Client: The target is a PE domain-containing protein from Glycomyces.

Target sequence: MSELQIDPDQLDKAGTGIEGASEQLAQALEEFRATIEGIGDAAGGDEIGGLIGDAHQLIYESAMETFEDAVQSLADAGFDVRDFGVQHQAADDAIAKLFAGLQGEIGGGS

Starting minibinder: SSDSEDSSEDAVEKFFKKDKKIIKLIILIKPLLNALLKLLAIIENPDDDDDDAPEEAAELAEEIEDLVEEAIDAIKEIS

Structure prediction before any mutation:
Amino acid sequence: MSELQIDPDQLDKAGTGIEGASEQLAQALEEFRATIEGIGDAAGGDEIGGLIGDAHQLIYESAMETFEDAVQSLADAGFDVRDFGVQHQAADDAIAKLFAGLQGEIGGGS
Amino acid sequence: SSDSEDSSEDAVEKFFKKDKKIIKLIILIKPLLNALLKLLAIIENPDDDDDDAPEEAAELAEEIEDLVEEAIDAIKEIS
């Protein structure tokens, strides 16, 4: 028997806060993307610059994808907090995959 | 003439600035994902042994909101 006295409005407020925060984070990421891409591609002229630029772009794209997936997982988690106990297993699995991807990217273990 | 009016400068210097920004972004994401995993573990599996799970979930959600606000500020500073 659950005797927990948590107010359902407390969970609703917390989930709504995460959803709002995820939206603000997405906007900040888009500003970051615009800044990075606005700096321009200065490495394209010579052979060594081309190789370094390609490696840098791959790391950048992987990092942005990971962060964008984290933003989506935040939004999903906020929704699941509001609807506590419902279908958040899918979001949990997505976050676990993001974490494993970060470990593989850092450790080079993929 | 460059693609950007400000960007006739040293190509190597631009590369370093992009690289520093990208590395700082990568560092920001890990504590956020860790907090998310804790929250979802509590929500998905409110253990019979943890009578405080709903309150812990609400507190973690507020901590995550704070972490996101800090990440937003850091991203804007990096940008």

Consultant: All structures and effects here come from computation, and none is measured experimentally.

Client: What does Ala61Ile do to the binder?

Consultant: Predicted binding is greatly reduced. Ala61, on the binder's second helix, lies against the target's Ala14 and Ile18. With isoleucine, the complex cannot be modelled reliably, so the new contacts are unknown. A branched side chain may be too bulky here.

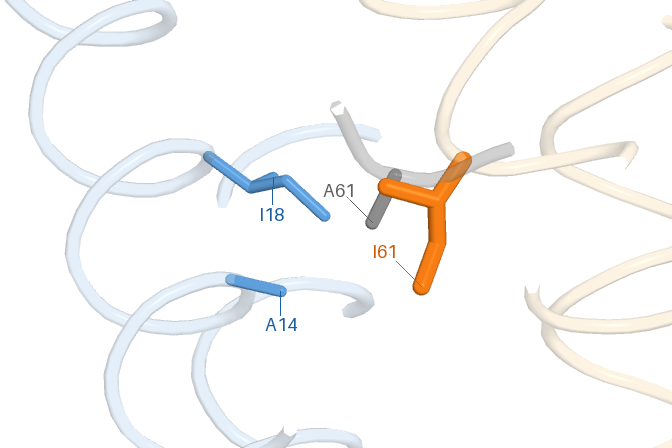
Ala61Ile near the target's Ala14 and Ile18, with the old side chain gray, the new one orange and target residues blue. The close-ups each come from a single predicted structure, whose polar contacts are dashed; the discussion ignores those that don't recur across predictions.

Client: And Lys21Trp/Asp51Asn?

Consultant: Predicted binding is reduced. Lys21, on the first helix, rests against the target's Phe32, Ile36 and Ile39, while Asp51, in a loop, has no lasting contact. The mutant's placement is uncertain. A rigid tryptophan may fit less well than lysine's flexible carbon chain, but the two mutations cannot be separated.

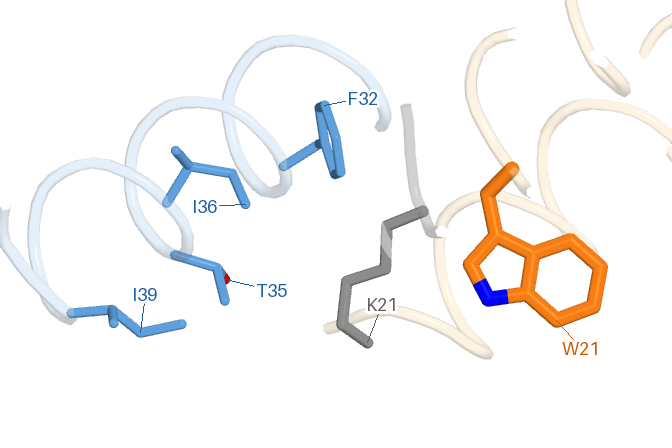
Lys21Trp with the target's Phe32, Thr35, Ile36 and Ile39.

Client: What about Leu36Ile?

Consultant: This greatly improves predicted binding. The binder's Leu36, on the first helix, touches the target's Leu74, and isoleucine keeps that contact while adding Ser73. The two side chains are equally large and both hydrophobic, so branching nearer the backbone probably fits this surface better. This design becomes the parent sequence.

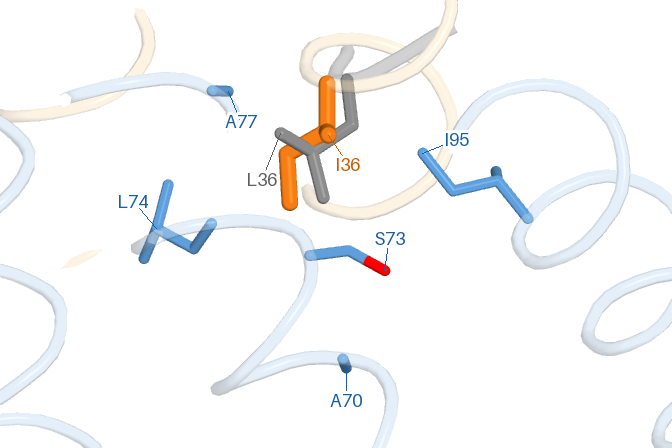
Leu36Ile with the target's Ala70, Ser73, Leu74 and Ala77.

Client: How does Glu44Gln/Glu65Asn fare?

Consultant: Predicted binding is sharply reduced. Glu44 has no regular partner, and glutamine only grazes the target's Asp80. Position 65 trades the target's Gly17 for Ile18, hydrogen bonding to its backbone. Meanwhile, the binder's Val12 and Ile22 lose the target's Ile52 and Phe32, respectively. Those hydrophobic losses may outweigh the new bond, though neither mutation can be singled out.

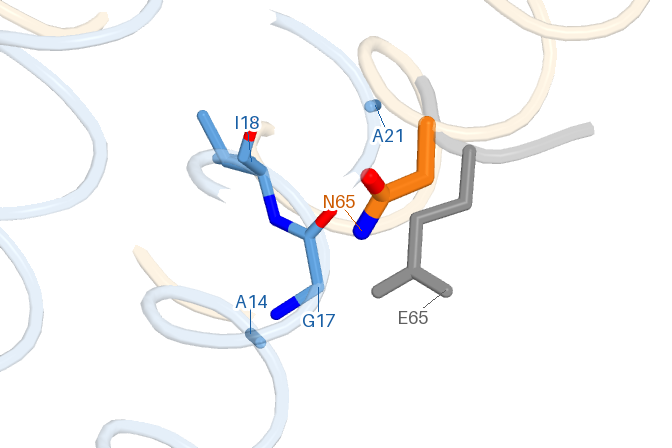
Glu65Asn with the target's Ala14, Gly17, Ile18 and Ala21.

Client: What happens with Asp19Thr?

Consultant: It reduces predicted binding. Asp19, on the first helix, sits against the target's His56 and hydrogen bonds to it. Threonine merely brushes the target's Ile59, and the binder's Phe15 loses the target's Gly53. Aspartate's shape and charge seem better suited to the histidine.

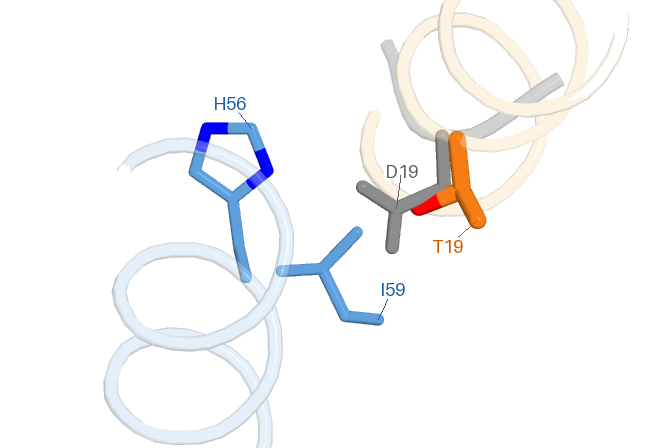
Asp19Thr with the target's His56 and Ile59.

Client: And Lys14Val/Ala57Ile?

Consultant: Predicted binding is improved. On the first helix, position 14 switches from the target's Ile39 to Ala42. On the second, Ala57 hardly reaches the target's Leu11, whereas isoleucine nestles against Leu11, Val81 and Phe84. Filling that hydrophobic patch is a plausible explanation, although the valine may also contribute. Both mutations enter the parent sequence.

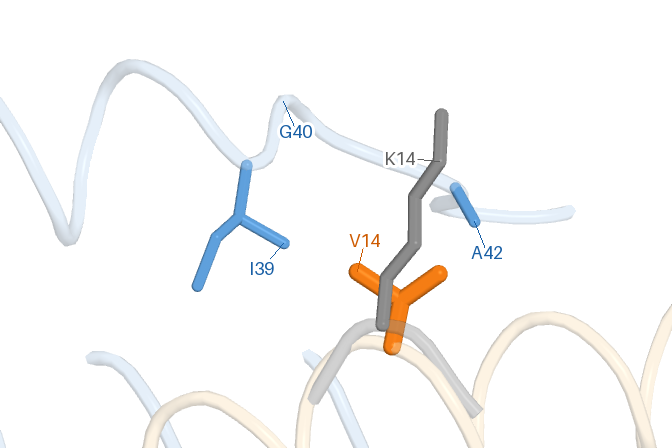
Lys14Val with the target's Ile39, Gly40 and Ala42.

Client: What about Ser79Ala, at the binder's C-terminus?

Consultant: Here predicted binding is reduced. Serine contacts the target's Thr35 and hydrogen bonds to it, while alanine, lacking the hydroxyl, is left with a faint touch. The binder's Lys18 also loses the target's Ile36, a hydrogen bond to the Gly40 backbone and a salt bridge with Asp41. New contacts elsewhere apparently fail to compensate.

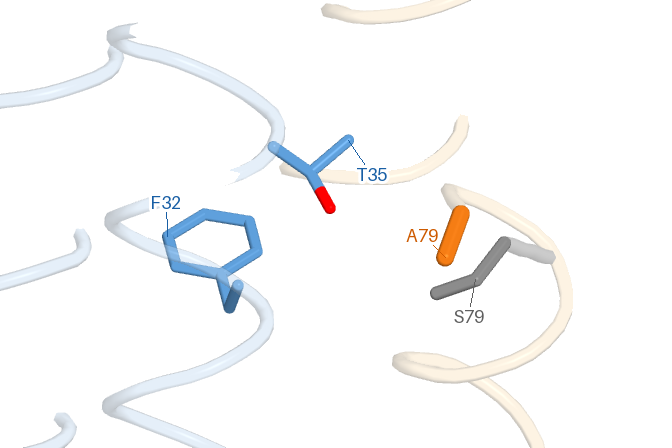
Ser79Ala with the target's Phe32 and Thr35.

Client: What comes of Leu25Gly/Pro46Ser?

Consultant: The pair improves predicted binding and joins the parent sequence. The binder's Leu25 lies against the target's Phe32 and Phe67, and its loop residue Pro46 against Phe84. Both replacements retain only glancing contact. Elsewhere, the binder's Pro54 and Glu55 gain the target's Phe84 and Ile6, respectively, while Ile22 and Ile75 lose the target's Phe32 and Ala28. The contacts do not clearly explain the gain, especially as glycine usually destabilizes a helix. The binder may simply settle differently.

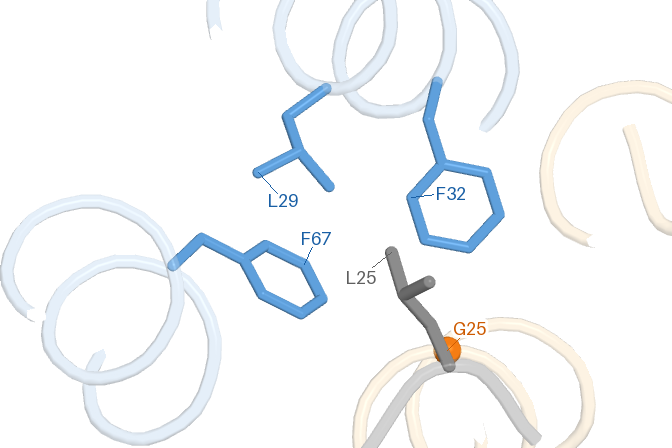
Leu25Gly with the target's Leu29, Phe32 and Phe67.

Client: How about Asp19Met/Glu65Val?

Consultant: Predicted binding is reduced. Methionine keeps aspartate's contact with the target's Ile59 but gives up His56. Valine retains the target's Gly17 and adds Ile18. The binder's Ser8 and Lys18 also lose hydrogen bonds to the target's Asp46 and Gly40, respectively. Lost polar interactions could be responsible, but the mutations' separate shares are unknown.

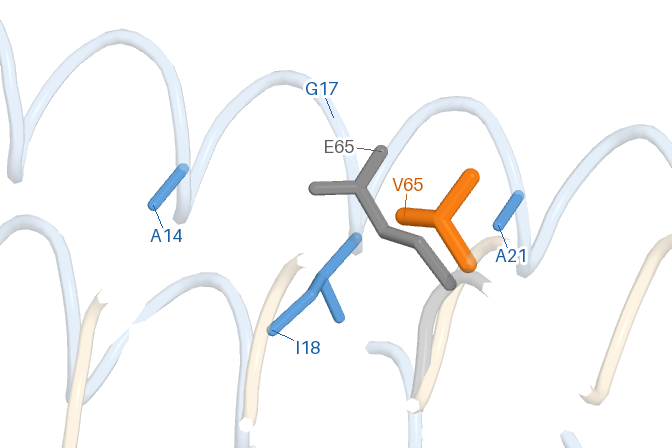
Glu65Val with the target's Ala14, Gly17, Ile18 and Ala21.

Client: What does Asp19Thr do in the current parent sequence?

Consultant: It again reduces predicted binding. This time threonine preserves both the hydrogen bond to the target's His56 and the contact with Ile59. However, it no longer lies snugly against the histidine, and the binder's Ile26 loses the target's Phe67. A hydrogen bond alone appears insufficient to replace aspartate.

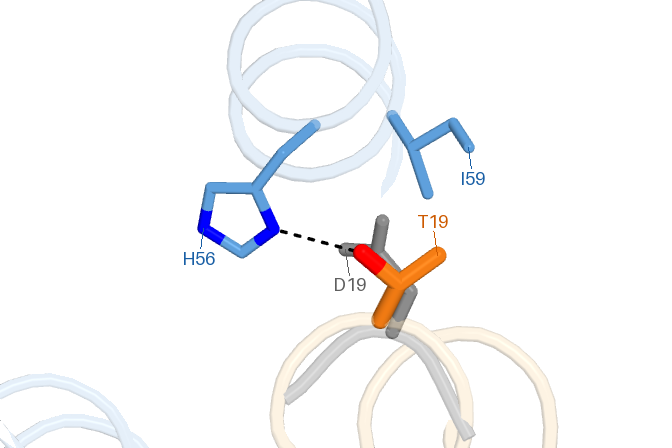
Asp19Thr beside the target's His56 and Ile59.

Client: And Lys18Gln?

Consultant: Predicted binding is reduced, and the binder shifts on the target. Lys18, on the first helix, runs along the target's Ile36, Ile39 and His56 and hydrogen bonds to the Gly40 backbone. Glutamine keeps only Ile36 and His56, and the binder's Ser8, Val14 and Phe15 lose contacts too. Lysine probably suits this spot because its long chain covers hydrophobic surface while its charged tip reaches the backbone.

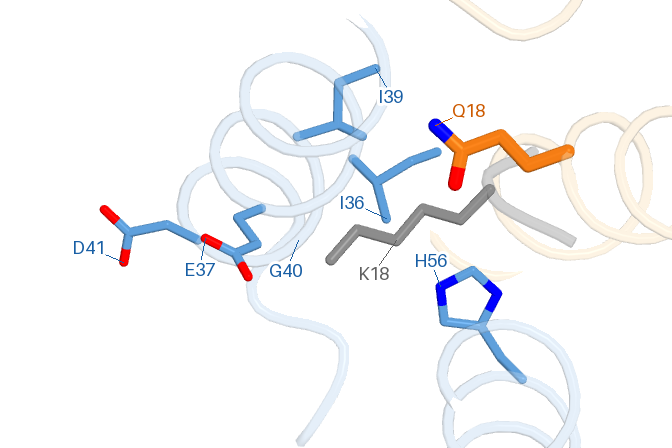
Lys18Gln with the target's Ile36, Ile39, Gly40, Asp41 and His56.

Client: What about Asp19Gly?

Consultant: With glycine, predicted binding is greatly reduced. The hydrogen bond to the target's His56 and the contact with Ile59 vanish, leaving only a marginal approach to the histidine. The binder's Val12, Val14 and Lys18 also lose interactions, despite gains toward the C-terminus. Removing this side chain may both empty a useful site and loosen the helix.

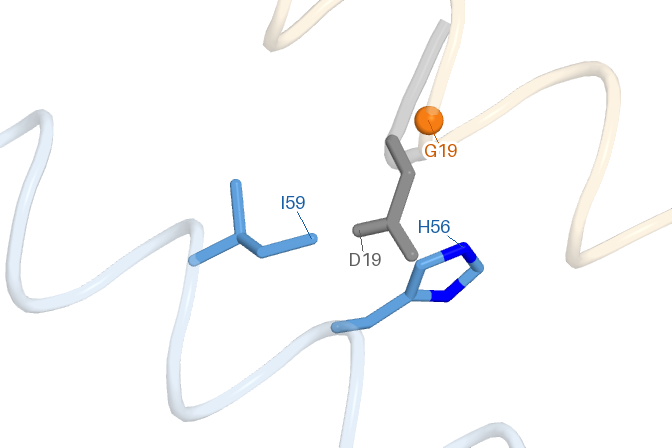
Asp19Gly with the target's His56 and Ile59.

Client: What is the effect of Lys30Arg/Pro54Ala?

Consultant: Predicted binding is essentially unchanged, so the parent sequence stays. Neither lysine nor arginine at position 30 engages the target consistently. Pro54, early in the second helix, touches the target's Ile6, Phe84 and His88, and alanine drops Phe84. New interactions may offset that, including a hydrogen bond from the binder's Asp51 to the target's His88.

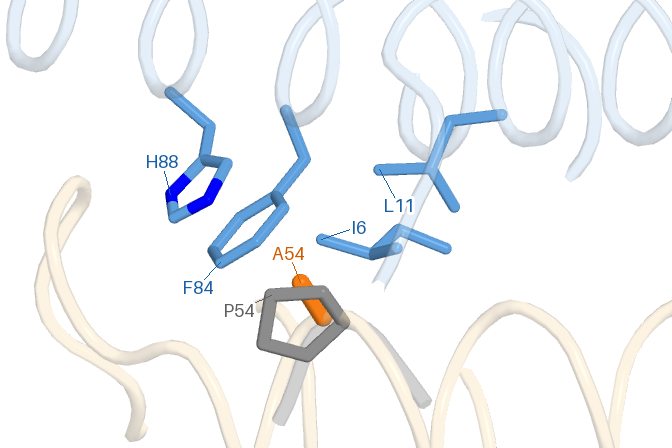
Pro54Ala with the target's Ile6, Leu11, Phe84 and His88.

Client: And Leu32Val/Ala61Ile?

Consultant: This design greatly reduces predicted binding. The binder's Leu32 only skims the target's Leu25, and valine has no persistent contact. Ile61 adds the target's Ala14 and Val81 to alanine's contact with Ile18, but the binder's Glu55 and Glu65 lose the target's Ile6 and Gly17, respectively. Extra bulk may wedge the helix away. That fits the result for Ala61Ile alone, although Leu32Val could contribute.

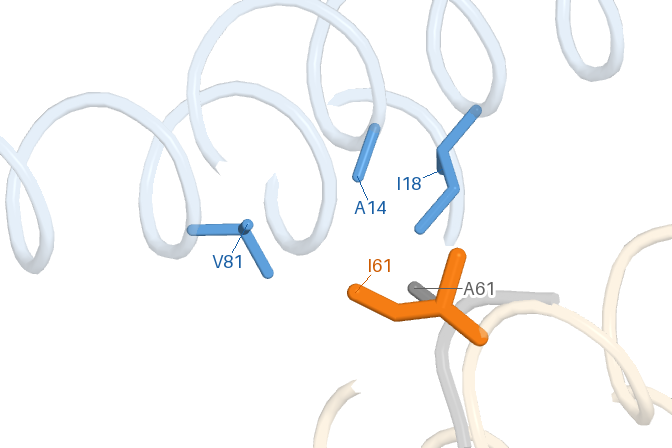
Ala61Ile with the target's Ala14, Ile18 and Val81.

Client: How does Asp52Glu/Pro54Ala compare?

Consultant: It leaves predicted binding about the same and is not carried forward. The binder's position 52 has no stable partner either way. Ala54 again keeps the target's Ile6 and His88 without Phe84, while the binder's Asp48 and Asp51 gain hydrogen bonds to His88. Proline therefore seems dispensable here.

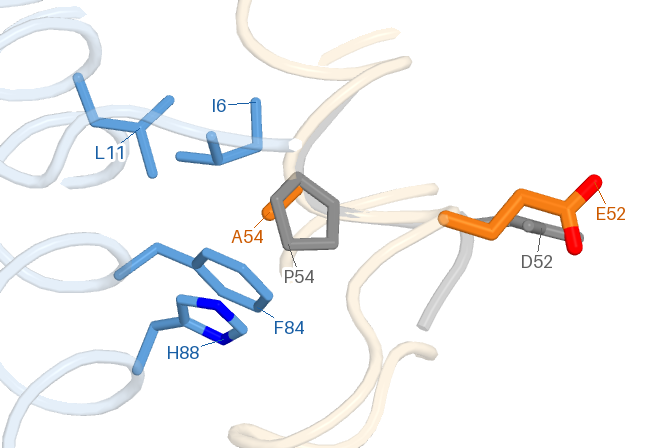
Asp52Glu/Pro54Ala with the target's Ile6, Leu11, Phe84 and His88.

Client: What about Val12Leu/Lys18Gln?

Consultant: Predicted binding is reduced. Leucine, like valine, contacts the target's Ile52. Gln18 retains only the target's Ile39, losing Ile36, His56 and the bond to Gly40, and the binder's Ser8 loses its hydrogen bond to the target's Asp46. Since Lys18Gln is unfavorable alone, it is the likelier cause, and the leucine's own effect remains unclear.

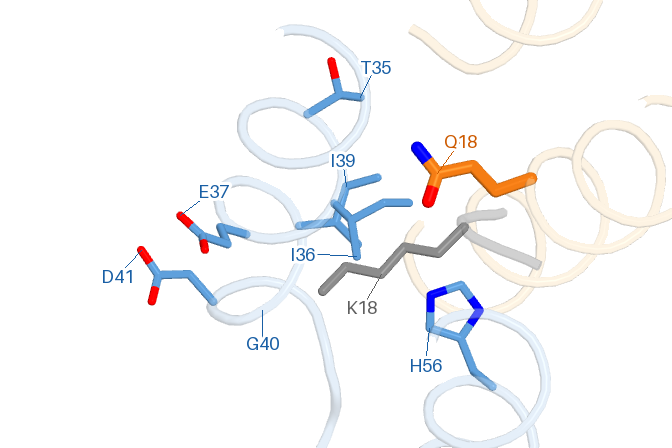
Lys18Gln with the target's Ile36, Ile39, Gly40 and His56.

Client: Which design is best overall?

Consultant: The one carrying Lys14Val/Leu25Gly/Leu36Ile/Pro46Ser/Ala57Ile. Its predicted binding is greatly improved over the start, and its interface is modelled with confidence.

Final sequence: SSDSEDSSEDAVEVFFKKDKKIIKGIILIKPLLNAILKLLAIIENSDDDDDDAPEEIAELAEEIEDLVEEAIDAIKEIS

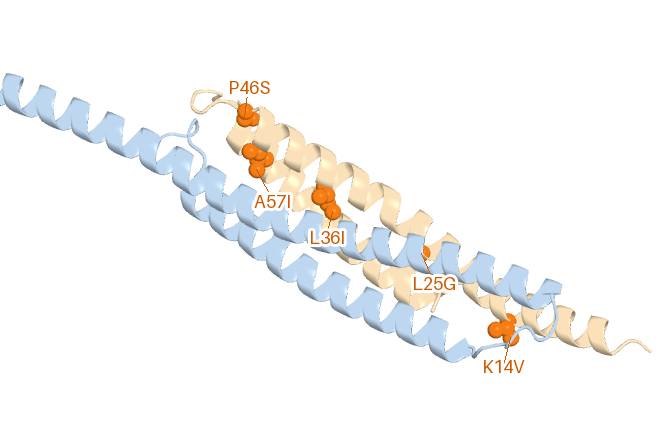
The whole final complex, with the target pale blue, the binder pale orange and side chains that differ from the start as orange spheres.

Client: So what does this target want from a binder?

Consultant: The predictions favor two helices presenting well-fitted hydrophobic side chains. Isoleucine at binder position 36, against the target's Ser73 and Leu74, has the clearest support. Isoleucine at 57 covers the target's Leu11, Val81 and Phe84, though its benefit is seen only together with Val14. Likewise, Gly25 and Ser46 are supported only as a pair. The binder's Phe15, Ile22, Ile26, Val68, Ile72 and Ile75 supply further hydrophobic contact, but are not varied here.

The predictions also favor keeping particular polar residues on the binder: Asp19 against the target's His56, Lys18 reaching the target's Gly40 backbone, and Ser79 beside the target's Thr35. Position 54 appears to accept proline or alanine, while 61 seems to need a small side chain. They argue against isoleucine at 61, glutamine at 18, and threonine or glycine at 19. Tryptophan at 21, methionine at 19, and asparagine or valine at 65 also look unpromising, although each appears only alongside another mutation.